Varying a minibinder against Death on curing protein

The target is Death on curing protein, the toxin of a toxin–antitoxin pair. Its binding site is largely helical, with a hydrophobic middle bordered by charged side chains and loops.

The target sequence is: MLDPQDVVDIHDLIVETEGGLRGDHGLGAVEGALSRVINRITYMGMNDAYEIAAMYAVAIARGHVFNDANKRTALVSALTYLATQDITLPRSPQLEDVMVDVAQGHVEHAELADIFFSLAHLGDY

Our starting binder, 78 residues long, is: RRMSVPLLLRMFRLGVAIFIAEEAGRRPDPAVVAELAALESQLTPEQVQQFRFILEYIPWPPEGDPGYEEAARRRARR

Backbone model:
Amino acid sequence: MLDPQDVVDIHDLIVETEGGLRGDHGLGAVEGALSRVINRITYMGMNDAYEIAAMYAVAIARGHVFNDANKRTALVSALTYLATQDITLPRSPQLEDVMVDVAQGHVEHAELADIFFSLAHLGDY
Amino acid sequence: RRMSVPLLLRMFRLGVAIFIAEEAGRRPDPAVVAELAALESQLTPEQVQQFRFILEYIPWPPEGDPGYEEAARRRARR
């Protein structure tokens, strides 16, 4: 599982490479954005790794948690979670395009989970 | 060795340090290069590829991807 500090650390690395504004609205803002994911995992029995990763990505991308780089922080956080579950996605321009659609409200977590699953299994069938 | 969040973040920090040095035209710190190589040697080729795929999103979006122009503008604002 990713905790709020893990998400902040990812964001700070991204901003460092871009020369952008470091900043968060505090650890509490990150905790607020992740509360939906935590609630679903813990209290509603969510156990699908792709759905969990998608919930992280949506919460971070839409949560206005950081001054900059919310979409990329969201994507890297989701991919990091999938990596801890032994799930690899190939490098794909599709993922960055999809994160724009997520941030705009056009792609919801269920569709994003399906996209992650499809990319992870491209060579299996 | 299992891929954990602490391991991945440590490897990301090392990879970012190398990227920043090379973007500035400097030789990366040999200790940083050696530590990343040592961590990679404990992983399978598949795990190393996974780490590298994720790392590529952190330093810089490639040209033609969403966010590339935005990232390039931010670097140009020195």
């Amino acid at each position: 599982m990713l905790d709020p500090q893990d998400v902040v650390d990812i964001h700070d690395l991204i901003v460092e490479t871009e020369g952008g504004l470091r900043g968060d609205h505090g650890l509490g803002a990150v905790e607020g954005a992740l509360s939906r994911v935590i609630n679903r995992i813990t209290y509603m029995g969510m156990n699908d790794a792709y759905e969990i990763a998608a919930m992280y990505a949506v919460a971070i991308a839409r949560g206005h948690v950081f001054n900059d780089a919310n979409k990329r922080t969201a994507l890297v956080s989701a991919l990091t979670y999938l990596a801890t579950q032994d799930i690899t996605l190939p490098r794909s321009p599709q993922l960055e395009d999809v994160m724009v659609d997520v941030a705009q409200g056009h792609v919801e977590h269920a569709e994003l989970a399906d996209i992650f699953f499809s990319l992870a299994h491209l060579g299996d069938y | 060795r299992r891929m954990s969040v602490p391991l991945l973040l440590r490897m990301f920090r090392l990879g970012v340090a190398i990227f920043i040095a090379e973007e500035a035209g400097r030789r990366p710190d040999p200790a940083v290069v050696a530590e990343l190589a040592a961590l990679e040697s404990q992983l399978t080729p598949e795990q190393v590829q996974q780490f590298r795929f994720i790392l590529e999103y952190i330093p810089w979006p490639p040209e033609g991807d969403p966010g590339y122009e935005e990232a390039a503008r931010r670097r140009a604002r020195r």

Every structure and binding outcome here comes from a prediction model, and none is measured in the laboratory. Each step makes one or two substitutions in the best binder so far, which we call the parent sequence, and only improvements are carried forward.

We begin with Val16 to Ala, in the binder's first helix. In models of the complex, this variant binds about as favorably as the parent sequence. Valine touches the target's Leu13 and Thr17, whereas alanine reaches only Leu13. The binder's Ile20 picks up Thr17, which may compensate.

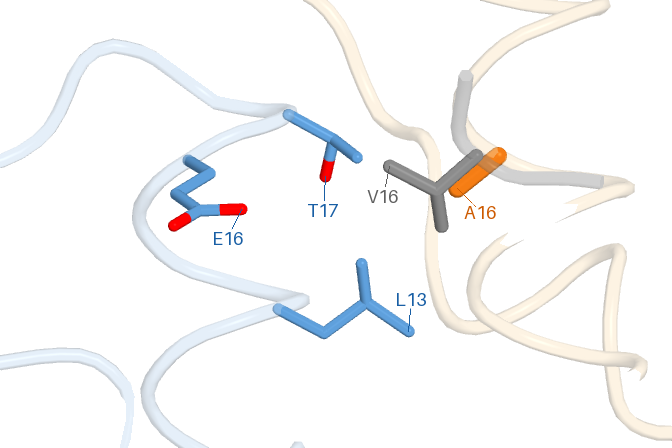
Val16 to Ala, with the old side chain in gray, the new one in orange, and target residues Leu13, Glu16 and Thr17 in blue. In every panel, a dashed line is a polar contact in that particular model; the text goes by what most predictions agree on, which may be fewer bonds.

Next is Gln50 to Glu, in the third helix, which we can expect to make binding neither stronger nor weaker. Glutamate keeps the hydrogen bond to the target's Thr88 but gives up the contact with Ala83 and the bond to the Ile87 backbone, apparently at little cost.

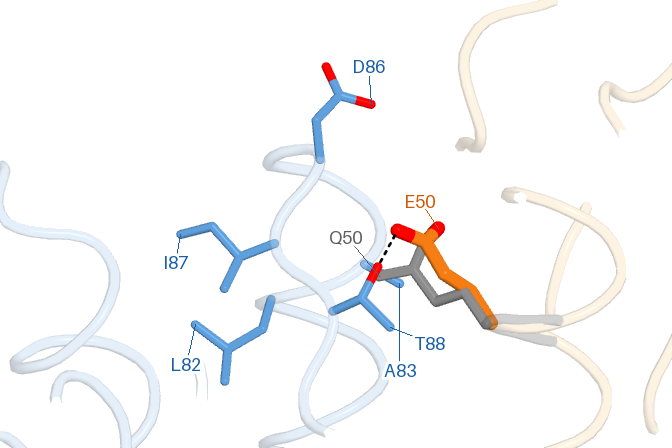
Gln50 to Glu, beside target residues Ala83, Ile87 and Thr88.

One turn along, we try Ile54 to Phe. The predicted interface is far worse than that of the parent sequence. Isoleucine rests against the target's Leu79, and the ring reaches Thr80 and Ala83 as well. Touching more need not mean fitting better: the ring may be too bulky to sit between these helices.

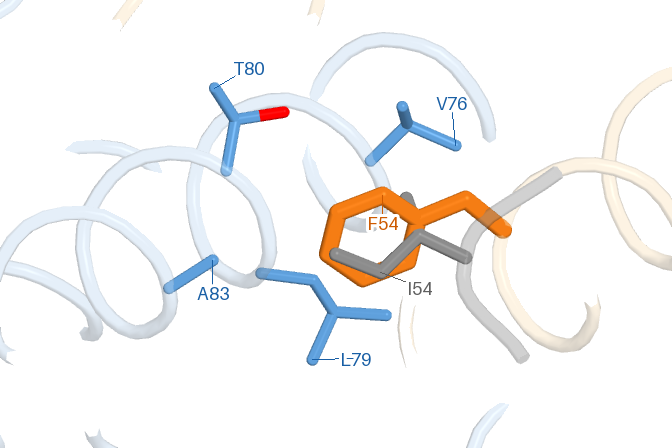
Ile54 to Phe, facing target residues Leu79, Thr80 and Ala83.

Now take Val5 to Arg, early in the first helix. The modelled variant binds about as well as the parent sequence. Valine touches the target's Leu2 and Asp6. Arginine keeps Leu2, forms salt bridges with Asp3 and Asp6, and hydrogen bonds to the Met1 backbone. These gains may merely repay the cost of shedding water.

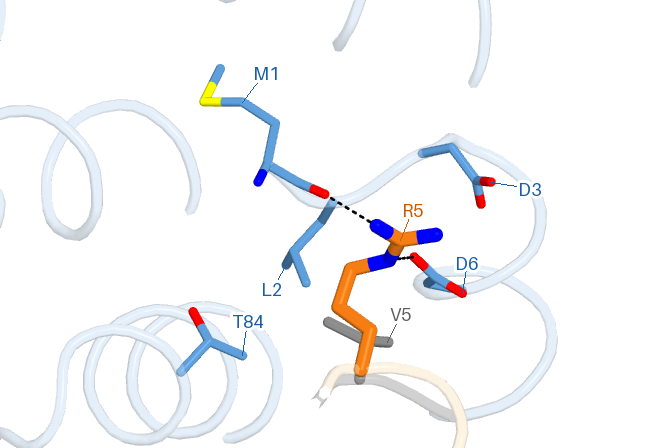
Val5 to Arg, near target residues Met1, Leu2, Asp3 and Asp6.

This step pairs two loop substitutions, Arg2 to Pro and Glu63 to Pro. There is reason to expect stronger binding, and both enter the parent sequence. Neither original residue has a lasting target contact. Pro2 now lies against the target's Asp86, while Pro63 grazes its Glu96, Asp97 and Val100. Stiffer loops could help, as could removing a negative charge near acidic residues, but we cannot divide the credit.

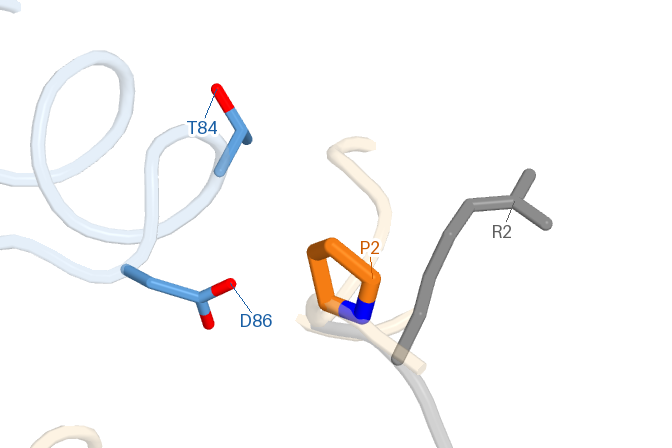
Arg2 to Pro, beside target residues Thr84 and Asp86.

For Ile58 to Leu, at the end of the third helix, the computed interface is about equal to that of the parent sequence. Both side chains nestle against the target's Leu13, Ile14 and Val76. A backbone hydrogen bond to its Arg72 disappears, suggesting that the hydrophobic contact matters more.

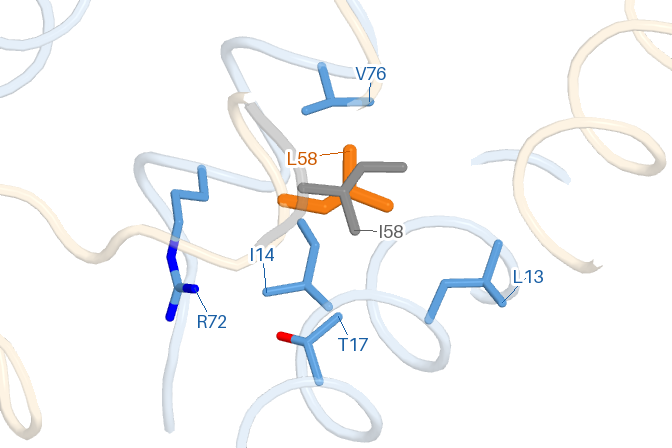
Ile58 to Leu, among target residues Leu13, Ile14, Arg72 and Val76.

With Val5 to Ala, the model has the variant binding about as favorably as the parent sequence. Alanine only brushes the target's Leu2 and Asp6, where valine sits snugly, so that packing seems to contribute little.

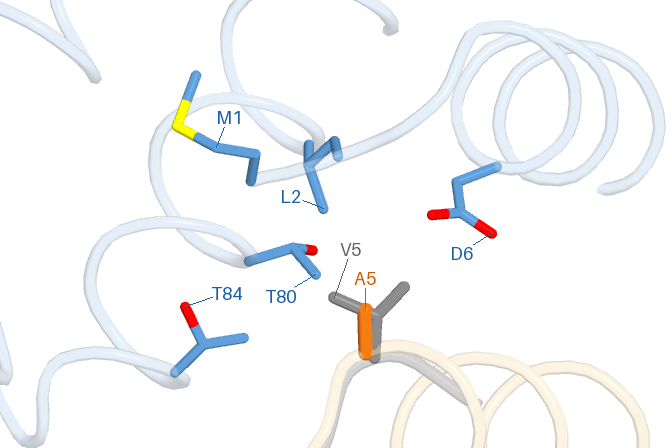
Val5 to Ala, near target residues Leu2, Asp6 and Thr84.

Then comes Val16 to Asn, which is expected to leave binding much as it is. Asparagine loses valine's contact with the target's Thr17, but stays against Leu13 and hydrogen bonds to its backbone. This position appears to accept a small polar group.

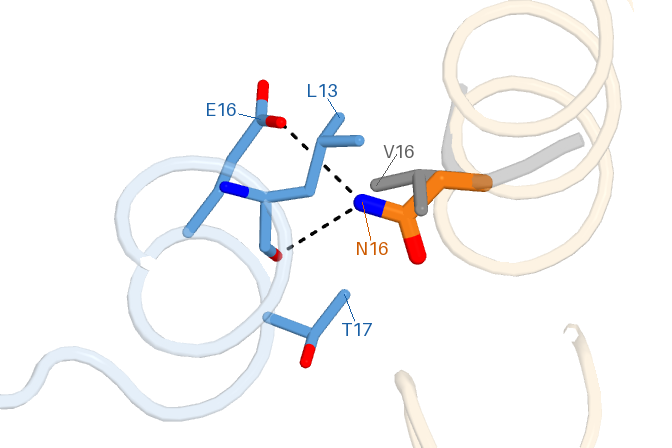
Val16 to Asn, facing target residues Leu13, Glu16 and Thr17.

Also in the first helix, Leu9 to Lys gives a predicted interface on a par with the parent sequence. Leucine touches the target's Asp6 and Ile10, while lysine leaves Ile10 and forms salt bridges with Asp6 and Asp9. The binder's Arg13 loses its own bridge to that same Asp9, so gains and losses may cancel.

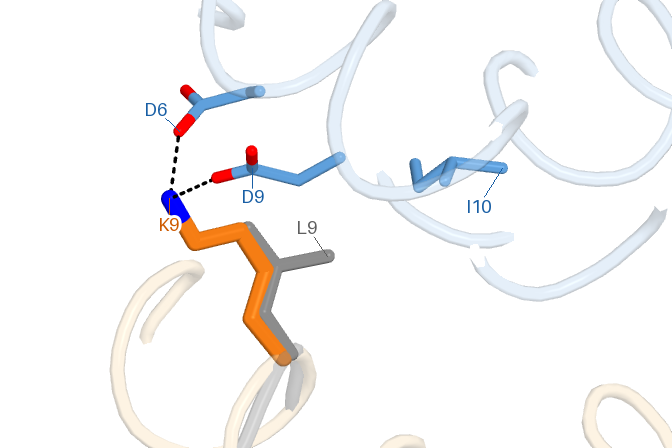
Leu9 to Lys, beside target residues Asp6, Asp9 and Ile10.

Now consider Ile58 to Gln. In the modelled complex, this variant binds far less favorably than the parent sequence. Contact with the target's Leu13, Ile14 and Val76 is gone, as is the backbone bond to Arg72, and glutamine merely skims Thr17 and Arg72. Leucine loses that bond without penalty, so the likely cause is leaving the hydrophobic patch without a partner.

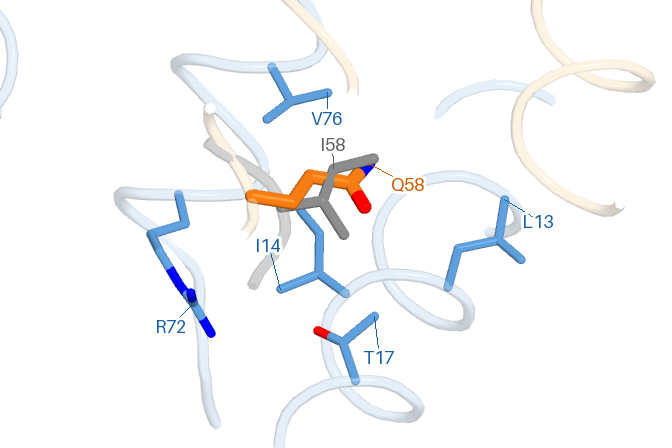
Ile58 to Gln, with target residues Leu13, Ile14, Thr17, Arg72 and Val76.

In the third helix we combine Gln50 to Val with Phe53 to Leu, and can expect neither stronger nor weaker binding. Valine still touches the target's Ala83 and Thr88, without glutamine's hydrogen bonds. Phenylalanine lies against the target's Thr88 and Pro90, whereas leucine hardly reaches that loop. Neither the bonds nor the ring looks essential.

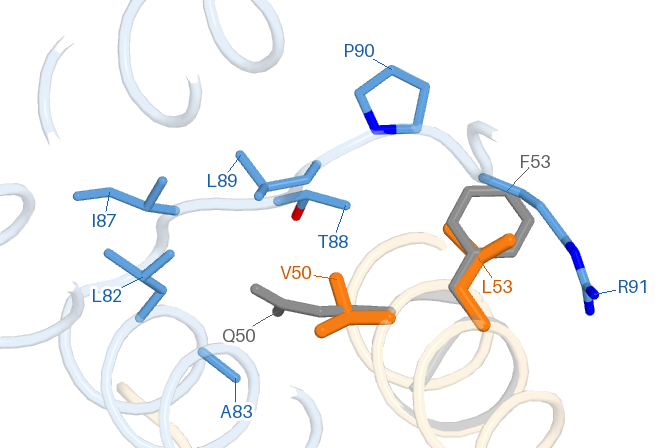
Gln50 to Val and Phe53 to Leu, near target residues Ala83, Thr88, Pro90 and Arg91.

With Val5 to Tyr and Gln50 to Thr together, the computed interface roughly matches that of the parent sequence. Tyrosine leaves the target's Asp6 and spreads over Met1, Leu2, Thr80, Tyr81 and Thr84. Threonine retains glutamine's contacts except the bond to the target's Ile87. The wider footprint brings no evident benefit.

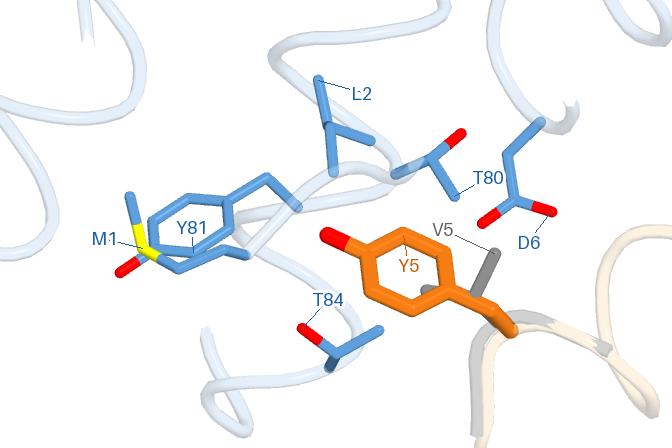
Val5 to Tyr, among target residues Met1, Leu2, Thr80, Tyr81 and Thr84.

Our next step joins Phe12 to Ala, in the first helix, with Glu56 to Asn, in the third. As modelled, this variant binds less favorably than the parent sequence. Phenylalanine lightly touches the target's Leu13 and Thr80, and alanine only Leu13. Asparagine loses glutamate's salt bridge to the target's Arg91. The missing ring might matter for supporting the binder's helices, but this pair cannot tell us which substitution is responsible.

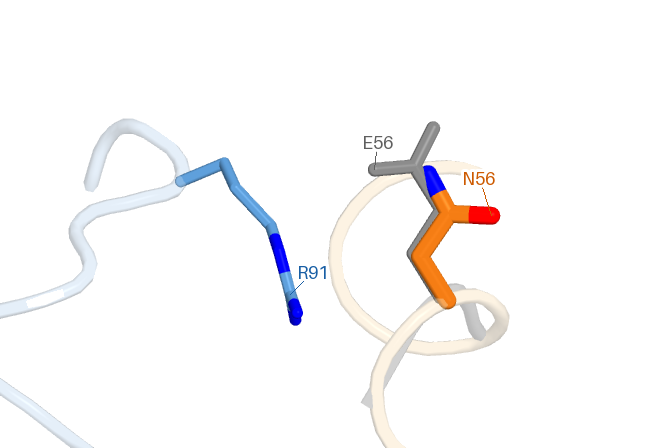
Glu56 to Asn, beside target residue Arg91.

Glu56 to Gln, on its own, is expected to make no real difference to binding. Glutamine rests against the target's Arg91 without the salt bridge, while the binder's Arg74 and Arg75 gain hydrogen bonds to the target backbone. The bridge seems dispensable, which hints that its loss alone does not explain the previous step.

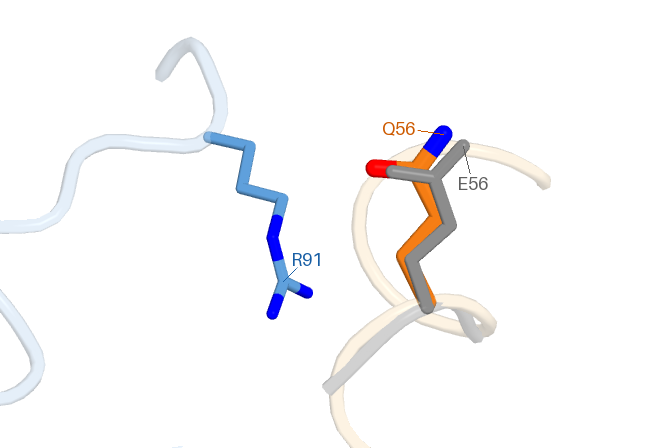
Glu56 to Gln, beside target residue Arg91.

Back in the first helix, we try Leu8 to Lys. The predicted interface is far poorer than that of the parent sequence. Leucine sits on the target's Thr80, while lysine shifts to Ala83 and finds no salt bridge. The likely problem is an unpaired charge in a largely nonpolar part of the interface.

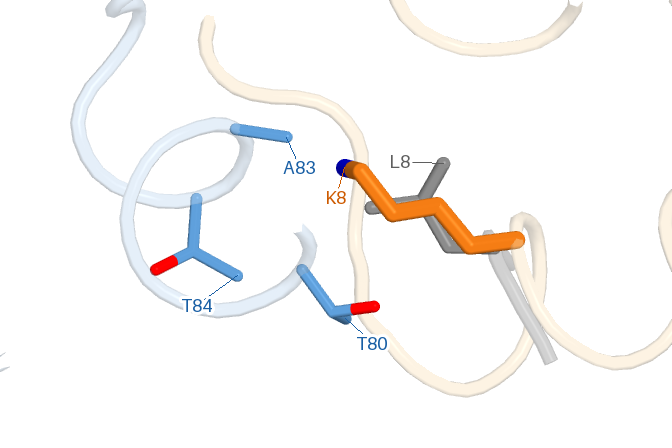
Leu8 to Lys, facing target residues Thr80, Ala83 and Thr84.

Val16 to Ala returns, now with Glu56 to Phe. In the computed complex, the variant binds about as favorably as the parent sequence. Alanine again keeps the target's Leu13 and loses Thr17, and the ring lies against its Arg91 in place of the salt bridge. The binder's Leu8 also slips off the target's Thr80, supporting the idea that lysine's trouble there goes beyond one lost contact.

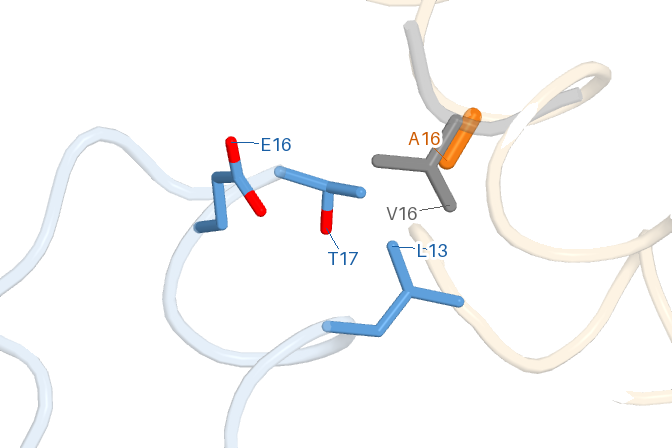
Val16 to Ala, near target residues Leu13, Glu16 and Thr17.

We next pair Glu56 to Ala with the loop substitution Asp65 to Ser. There is reason to expect essentially unchanged binding. Salt bridges to the target's Arg91 and Lys71, respectively, vanish, and the smaller side chains make little or no contact. Competition from water may leave such bridges worth little.

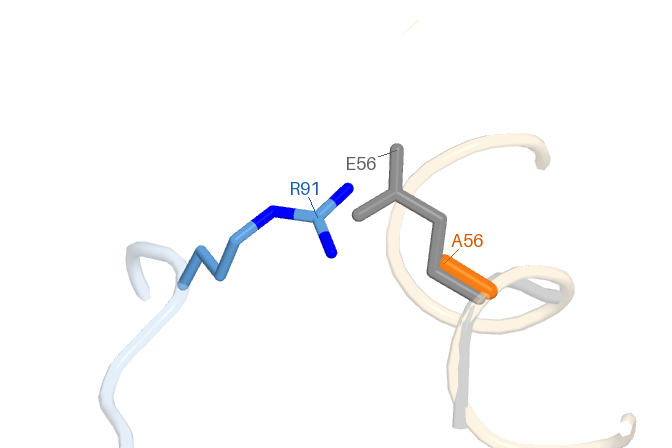
Glu56 to Ala, beside target residue Arg91.

For Phe53 to Asp, the predicted interface is better than that of the parent sequence, and we carry it forward. The ring's contacts with the target's Thr88 and Pro90 give way to aspartate lying against Arg91. A negative charge plausibly suits that neighbor, although no salt bridge forms and the binder's Glu56 and Arg13 lose theirs. The contacts explain this only in part.

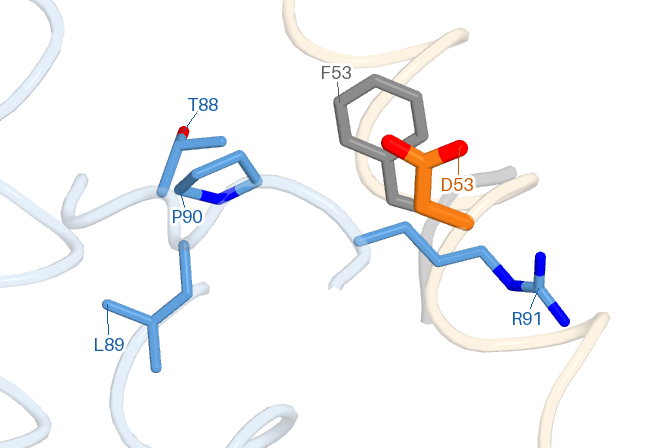
Phe53 to Asp, alongside target residues Thr88, Pro90 and Arg91.

In the loop after the third helix, we try Pro62 to Phe. In models of the complex, this variant binds more favorably than the parent sequence, so we keep it. Proline touches the target's Arg72 and Glu96, and phenylalanine adds Lys71, Leu75 and Met99. The ring probably covers nonpolar surface beyond proline's reach, outweighing the contact that the binder's Pro61 loses with the target's Arg72.

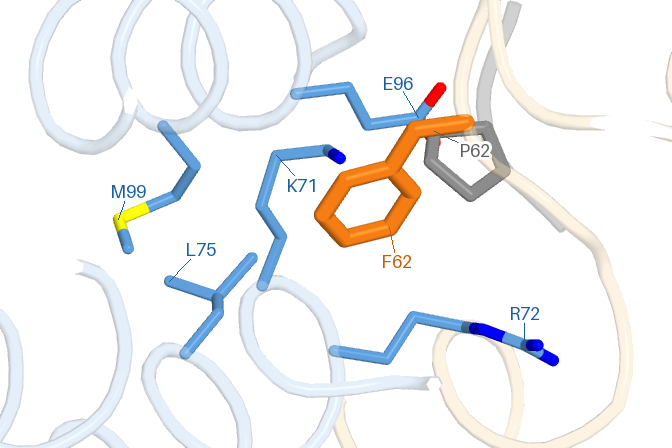
Pro62 to Phe, among target residues Lys71, Arg72, Leu75, Glu96 and Met99.

The best design overall therefore carries Arg2 to Pro, Phe53 to Asp, Pro62 to Phe and Glu63 to Pro. It is predicted to bind far better than the starting binder, and its interface is modelled with confidence.

Its sequence is: RPMSVPLLLRMFRLGVAIFIAEEAGRRPDPAVVAELAALESQLTPEQVQQFRDILEYIPWPFPGDPGYEEAARRRARR

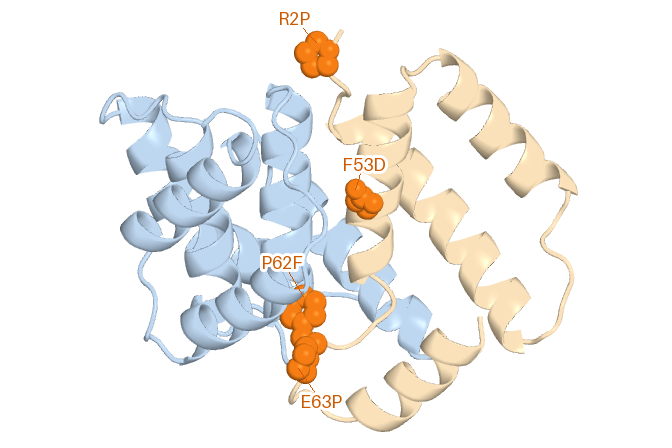
The whole final complex, with the target in pale blue, the binder in pale orange, and side chains that differ from the start as orange spheres.

So what does this target want from a binder? The predictions favor an aliphatic core: leucine at position 8 near the target's Thr80, isoleucine at 54 against its Leu79, and isoleucine or leucine at 58 against its Ile14 and Val76. The binder's Tyr57 adjoins this core, though no step tests it. Around the core, they favor phenylalanine at 62 reaching the target's Leu75 and Met99, aspartate at 53 beside its Arg91, and prolines at 2 and 63, tested only together.

Binder positions 5, 16, 50 and 56 accept varied side chains, and extra salt bridges from positions 5 and 9 bring no predicted gain. The changes to avoid are a positive charge at 8, a bulky ring at 54, a polar side chain at 58, and alanine at 12 combined with asparagine at 56.